Engineer: The binder covers a patch of strands, loops and neighbouring helix residues on a LytTR family transcriptional regulator from Chitinophagaceae.

The target sequence, possibly a single domain, is: MLKPFFVYQNKILIRINPEELVCLVAEKNYTKLFLTHKRYYLVRSTLTGILKKLPPEMFIKVHRAYAVSIFFMDKVDRDQLEIGGQSVPISRRYYTSVIEQLNIIE

The starting 91-residue minibinder is: MSRRARRDRRQFERMFRNFMRLARQAGVSAATRQRAQQAIARDDLPAGADILQRARISPDDATTLLIALLAVFAAADETDPEDVRRFLREQ

A model of the two together, with the target as the first chain:
């Protein structure tokens, strides 16, 4: 079970349940944390900075501007992911990195 | 145009049409769908996601559309920007 973490919103620390995060989207010097139930939070950190503070397999960076939660990944194919039952292309430059981030049991 | 470029363009077109179909099925208004298309055209994922957060749709549909929107932007990244703009003008 992943540990919850906290983010500042307007000087108040808000508890985040990792299983509720859908994706992280970069916007300049902020990262938007999109959750289920039409919620989001802004964090004053880069996408890379946030990813360093999270468990390494929790979010998979599949695009320069966003990362997707492992909890929503169902399948990984050679050139696409299935996320929440939907096909999402993997950029060719990210494919090897995506595979390396997965916990694969053979 | 190369085989790869044609495949990438067709993939983008497919992802875009799927997003728009899902948005219609979720009850997103035509005006709001047009705003989302404009965000895609200017490569503005945060704006597109924000539009979906504010739309009058169910929480589950909002999550579904957010993921579909991510797919559109991922496909666009592999597609020649001029092809993306041309396709969107024709929509």
């Amino acid at each position: 079970m992943l540990k919850p973490f906290f983010v500042y919103q307007n000087k108040i620390l808000i508890r985040i349940n990792p299983e509720e995060l859908v994706c992280l989207v970069a916007e300049k010097n902020y990262t938007k944390l999109f959750l289920t139930h039409k919620r989001y939070y802004l964090v004053r950190s880069t996408l890379t900075g946030i990813l360093k503070k999270l468990p390494p397999e929790m979010f998979i960076k599949v695009h320069r501007a966003y990362a997707v939660s492992i909890f929503f990944m169902d399948k990984v194919d050679r050139d696409q992911l299935e996320i929440g039952g939907q096909s999402v292309p993997i950029s060719r430059r990210y494919y090897t990195s995506v595979i390396e981030q997965l916990n694969i049991i053979e | 145009m190369s085989r790869r470029a044609r495949r990438d363009r067709r993939q983008f077109e497919r992802m875009f049409r799927n997003f728009m179909r899902l948005a219609r099925q979720a009850g997103v208004s035509a005006a709001t769908r047009q705003r989302a298309q404009q965000a895609i055209a200017r490569d503005d994922l945060p704006a597109g996601a924000d539009i979906l957060q504010r739309a009058r749709i169910s929480p589950d549909d909002a999550t579904t559309l957010l993921i579909a929107l991510l797919a559109v932007f991922a496909a666009a990244d592999e597609t020649d920007p001029e092809d993306v703009r041309r396709f969107l003008r024709e929509q």

How do they meet?

Analyst: The binder's fourth helix lies across the patch, with its first and third helices also making contact. Every structure and effect here is a computed prediction, with no laboratory measurement behind it.

Engineer: That design is our baseline. In the binder's fourth helix, Ala71 rests against target Val88. What does the mutation A71G do?

Analyst: It is predicted to impair binding. Glycine only grazes target Ser87, Val88 and Pro89. Losing the methyl group probably costs packing, and glycine may also loosen the helix.

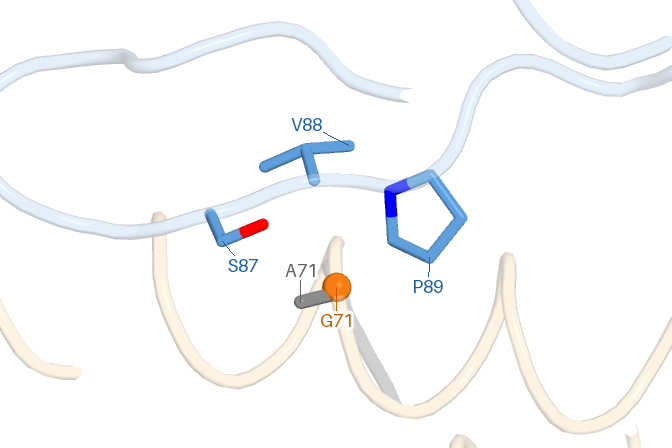
A71G is shown with target Ser87, Val88 and Pro89, with the old side chain gray, the new one orange and target residues blue. The close-ups each come from a single predicted structure, whose polar contacts are dashed; the discussion ignores those that don't recur across predictions.

Engineer: What about A36L, in the second helix, where alanine has no consistent target contact?

Analyst: This design is predicted to impair binding. Leucine makes no lasting contact either, so the contacts leave the result unexplained.

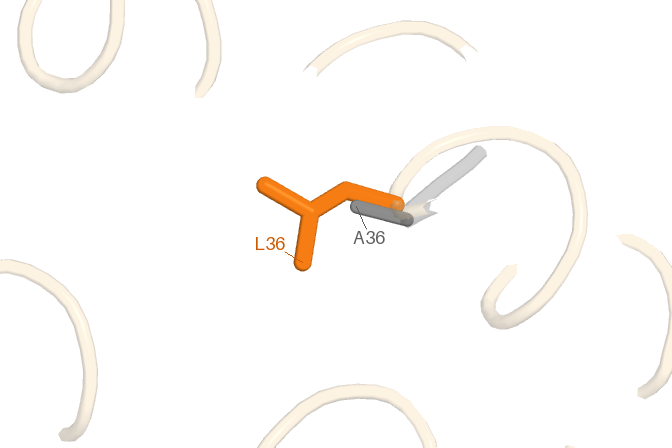
A36L is shown with no target residue close enough to draw.

Engineer: Binder Thr64, in the fourth helix, hydrogen-bonds through its backbone to target Gln86. How does T64G fare?

Analyst: Predicted binding is about the same. Glycine keeps that bond, suggesting the threonine side chain adds little. The baseline stays.

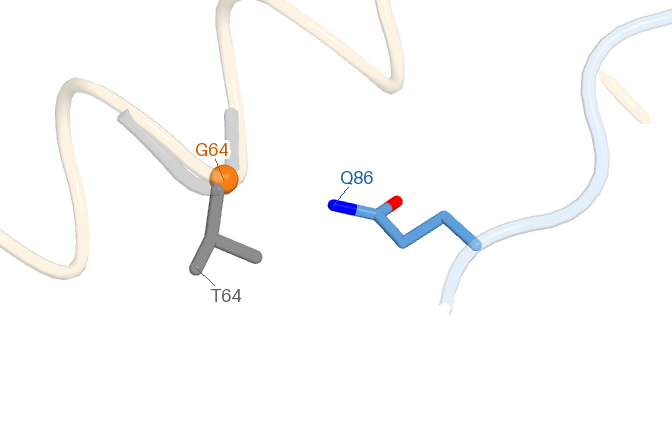
T64G is shown beside target Gln86.

Engineer: Further along, binder Leu70 packs against target Cys23 and Tyr66, with a backbone hydrogen bond to the latter. And L70I?

Analyst: It is predicted to impair binding severely. Isoleucine touches both residues and target Val68, but the hydrogen bond disappears. Branching next to the backbone may change how the helix sits, even though the side chain stays hydrophobic.

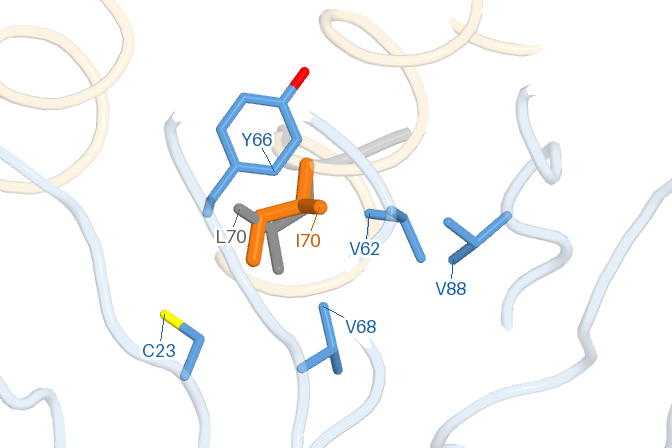
L70I is shown among target Cys23, Val62, Tyr66, Val68 and Val88.

Engineer: Back at the alanine facing target Val88, what happens with A71K?

Analyst: Lysine is predicted to impair binding greatly, and the binder has no reliable placement. A long, charged side chain probably cannot fit there. Together with glycine, this suggests a space suited to a methyl group.

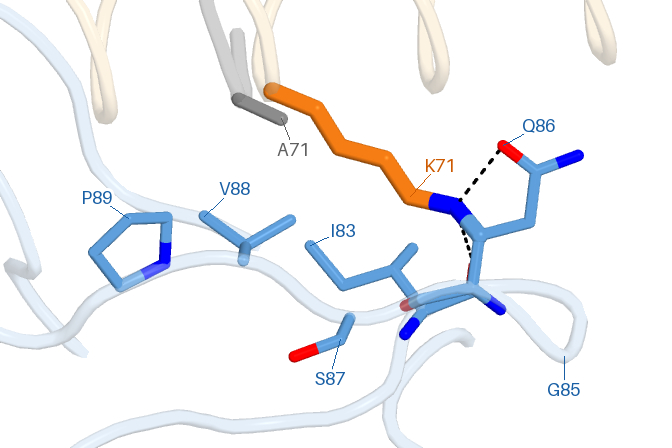
A71K is shown near target Ile83, Gln86, Val88 and Pro89.

Engineer: Binder Leu66, also in the fourth helix, lies against target Cys23 and Phe34. What does L66V do?

Analyst: The mutation is predicted to impair binding. Valine just brushes target Cys23 and loses Phe34, so it seems too short to span them.

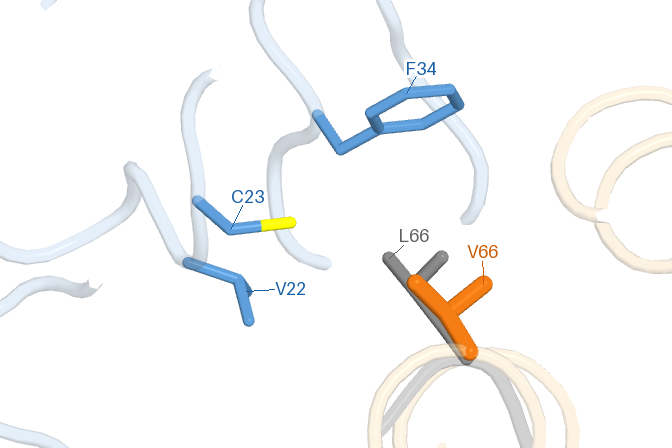
L66V is shown with target Val22, Cys23 and Phe34.

Engineer: And L66N, replacing that same leucine?

Analyst: It is predicted to impair binding sharply. Asparagine touches target Phe34 but loses Cys23. A polar amide probably sheds water in this nonpolar spot without finding hydrogen bonds in return.

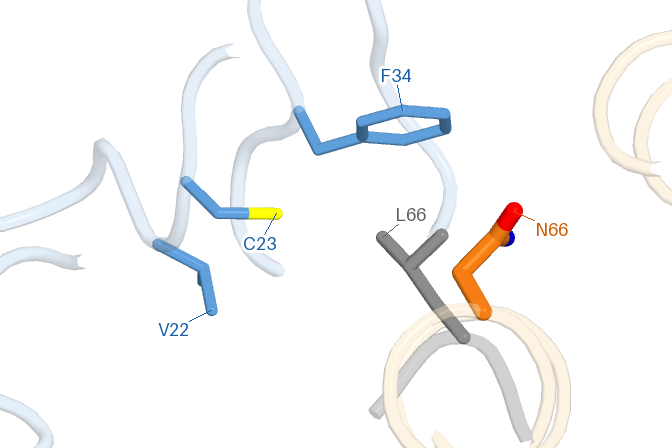
L66N is shown with target Val22, Cys23 and Phe34.

Engineer: Binder Thr63, early in the fourth helix, touches target Val22. What about T63F?

Analyst: This design is predicted to improve binding and becomes the baseline. Phenylalanine keeps target Val22 and reaches Phe72, while binder Phe73 gains a backbone hydrogen bond to target His63. The ring likely covers hydrophobic surface that threonine leaves open.

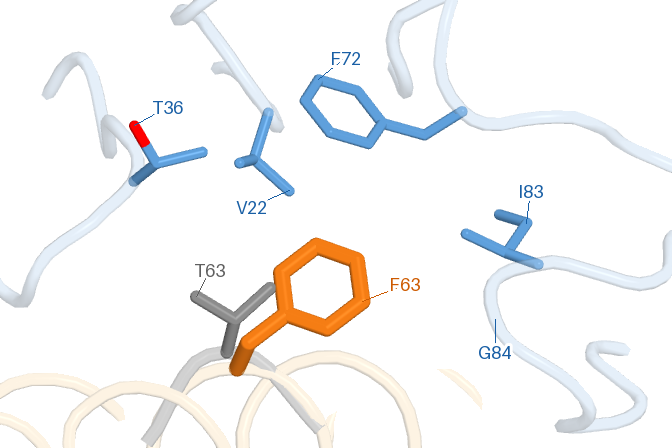
T63F is shown among target Val22, Thr36, Phe72, Ile83 and Gly84.

Engineer: With T63F in place, what does T32D do? That second-helix threonine has no persistent target partner.

Analyst: Predicted binding hardly changes, and the mutation is not kept. Aspartate finds no partner either, which may be why its charge is tolerated.

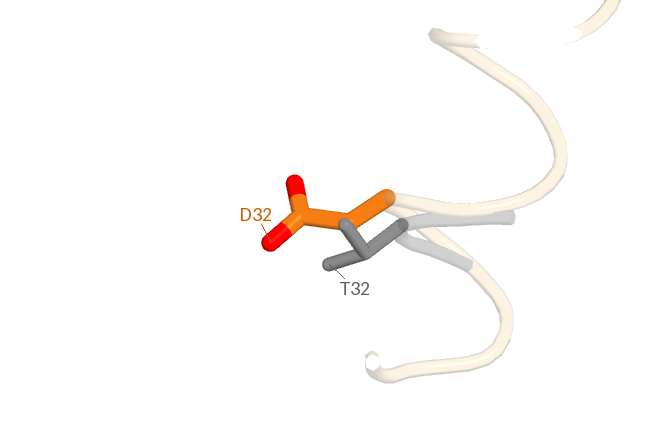
T32D is shown with no target residue within drawing range.

Engineer: In the first helix, binder Glu13 also lacks a regular target contact. How about E13Q?

Analyst: It leaves predicted binding much as it is, so the baseline stands. Glutamine also stays off the target, suggesting this charge matters little to the interface.

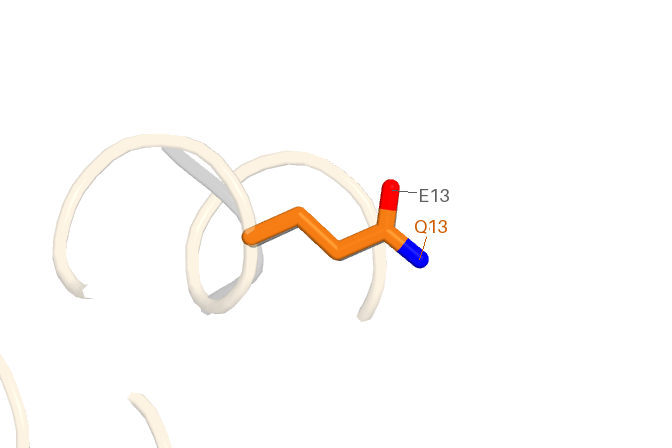
E13Q is shown with no target residue near enough to include.

Engineer: Binder Arg4, in that helix, lies against target Arg92, bringing positive charges together. What follows from R4A?

Analyst: No appreciable change in binding is predicted, and arginine stays. Alanine loses the contact, while binder Asp77 and Glu78 gain hydrogen bonds to target Ser91 and the Arg92 backbone, respectively. Reduced repulsion may offset lost packing.

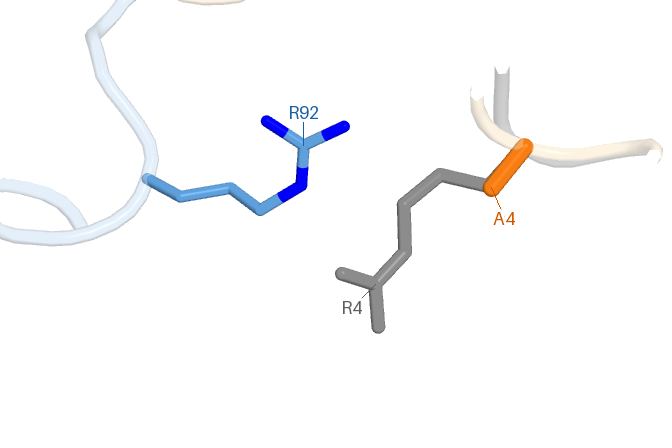
R4A is shown beside target Arg92.

Engineer: Binder Ala75, in the fourth helix, only skims target Pro89. What does A75R do?

Analyst: It is predicted to impair binding heavily, with no dependable bound arrangement. Alanine's light contact may conceal a gap too narrow for arginine.

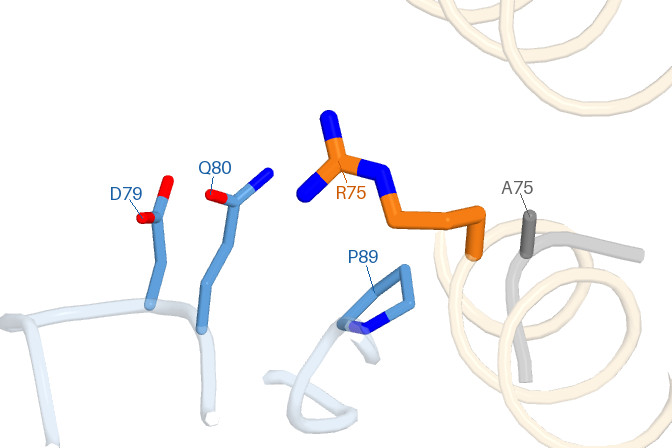
A75R is laid onto the earlier design's pose, with target Asp79, Gln80 and Pro89.

Engineer: Late in that helix, binder Glu78 touches and hydrogen-bonds to target Ser91 and forms a salt bridge with target Arg92. And E78D?

Analyst: Aspartate is predicted to improve binding, and it joins T63F in the baseline. It keeps the salt bridge, packs against both residues and hydrogen-bonds to the backbone of target Arg92. Binder Asp77 now bonds to target Ser91. The shorter side chain may fit more snugly, since similar hydrogen bonds appear with R4A without any benefit.

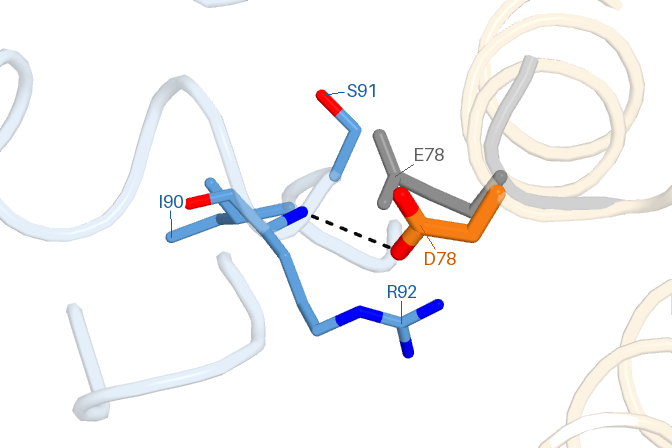
E78D is shown with target Ile90, Ser91 and Arg92.

Engineer: D78N makes that aspartate, paired with target Arg92, neutral. What is the effect?

Analyst: Predicted binding holds about level. Asparagine loses the salt bridge but keeps the packing and hydrogen-bonds to the backbones of target Ile90 and Arg92. Length and hydrogen bonding may therefore matter more than charge. The baseline keeps aspartate.

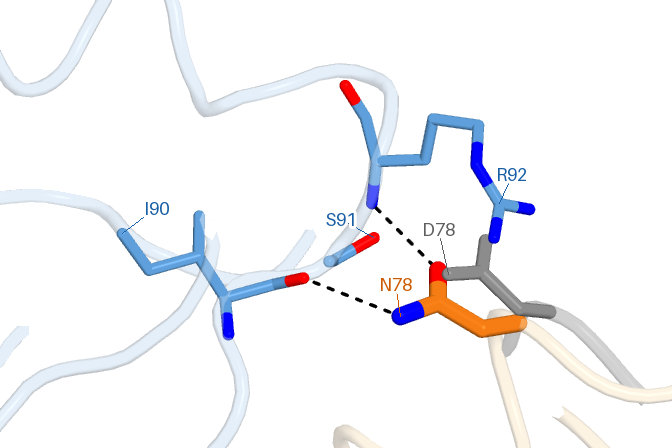
D78N is shown with target Ile90, Ser91 and Arg92.

Engineer: Binder Ala68, midway along the fourth helix, has glancing contact with target Gln86. What about A68H?

Analyst: Histidine is predicted to impair binding. It packs against and hydrogen-bonds to target Gln86, but binder Thr64 and Phe73 lose their backbone hydrogen bonds to the target. The ring may gain its contacts by nudging the helix out of place.

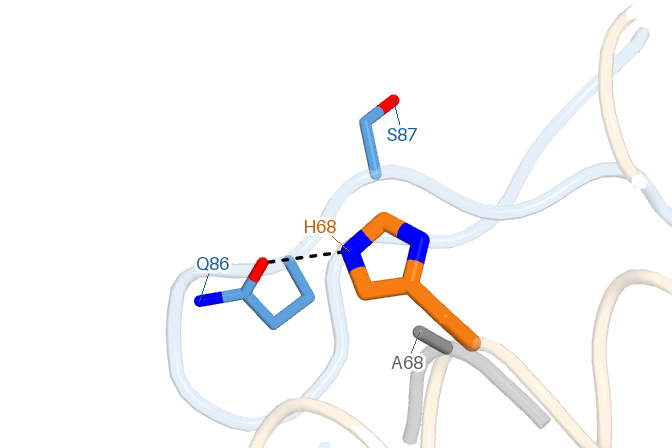
A68H is shown beside target Gln86 and Ser87.

Engineer: In the baseline's third helix, Gln53 leans on target Lys38. How does Q53H fare?

Analyst: Binding is expected to be similar, and glutamine is retained. Histidine touches target Lys38, Arg39 and Tyr40, and its backbone hydrogen-bonds to that lysine. Binder Asp77 loses a salt bridge with target Arg93, which may cancel any gain.

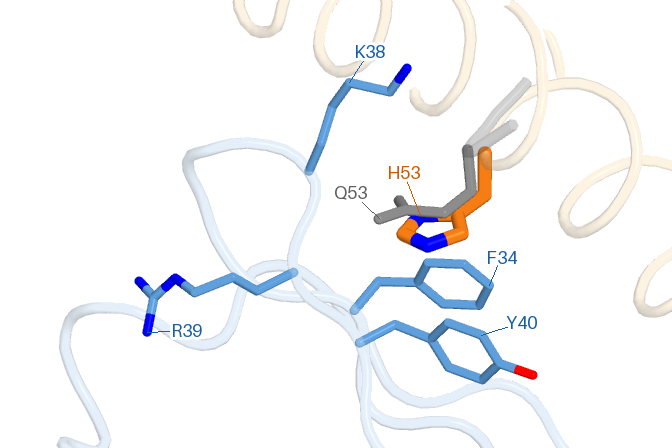
Q53H is shown among target Phe34, Lys38, Arg39 and Tyr40.

Engineer: Returning to the alanine that skims target Pro89, what does A75N do?

Analyst: The mutation is predicted to impair binding drastically, and the binder cannot be placed with confidence. Since neutral asparagine fares like arginine, crowding is a likelier cause than charge.

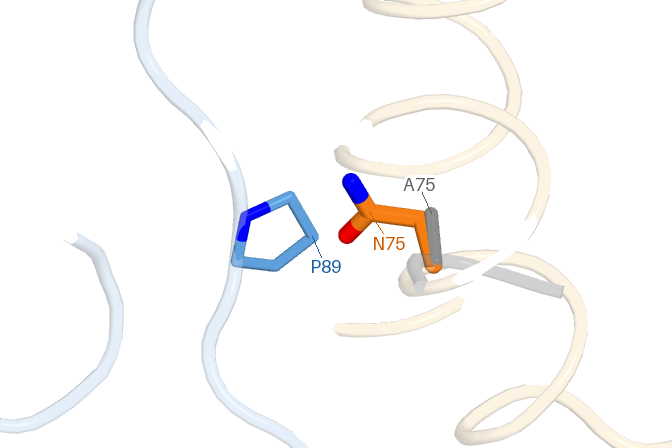
A75N is shown beside target Pro89.

Engineer: Binder Asp50, in the third helix, forms a salt bridge with target Lys32. And D50S?

Analyst: Predicted binding is essentially unchanged, so aspartate remains. Serine hydrogen-bonds to target Lys32 and touches Tyr40, plausibly making up for the salt bridge.

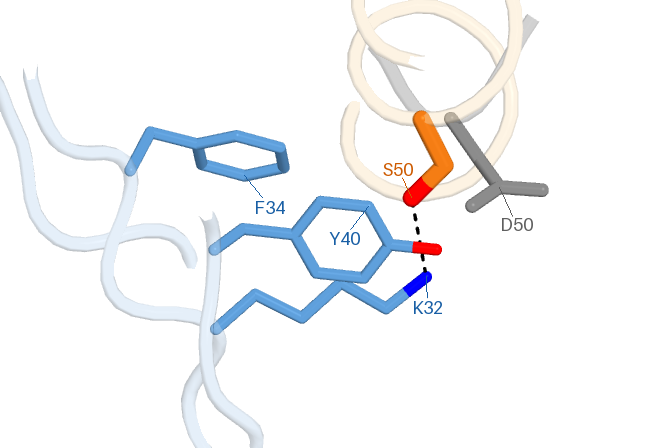
D50S is shown with target Lys32, Phe34 and Tyr40.

Engineer: Which design is best overall?

Analyst: The one carrying T63F and E78D, which together are predicted to improve binding greatly over the start, with a confidently modelled interface.

Its sequence is: MSRRARRDRRQFERMFRNFMRLARQAGVSAATRQRAQQAIARDDLPAGADILQRARISPDDAFTLLIALLAVFAAADDTDPEDVRRFLREQ

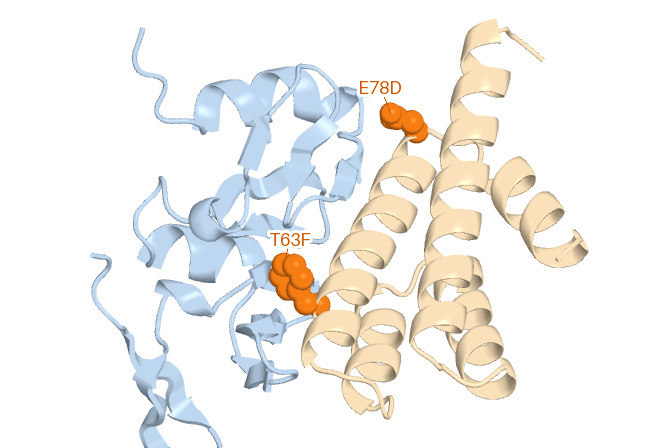
The final complex shows the target in pale blue and the binder in pale orange, with the T63F and E78D side chains as orange spheres.

Engineer: What does this target want from a binder?

Analyst: The predictions favor a closely seated fourth helix with well-fitted hydrophobic side chains. Binder Phe63 supplies a ring for target Val22 and Phe72, binder Leu66 spans target Cys23 and Phe34, and binder Leu70 meets target Cys23 and Tyr66. At binder position 78, they favor a short polar residue, aspartate or asparagine, that hydrogen-bonds to the target backbone around Arg92.

They also favor alanine at binder positions 68, 71 and 75, facing the target strand from Gln86 to Pro89. Larger side chains there look best avoided, as do glycine at 71, valine or asparagine at 66, and isoleucine at 70. Binder positions 4, 13, 32, 50, 53 and 64 tolerate the mutations tried. Extra contacts alone do not ensure better predicted binding, especially when existing backbone hydrogen bonds are lost.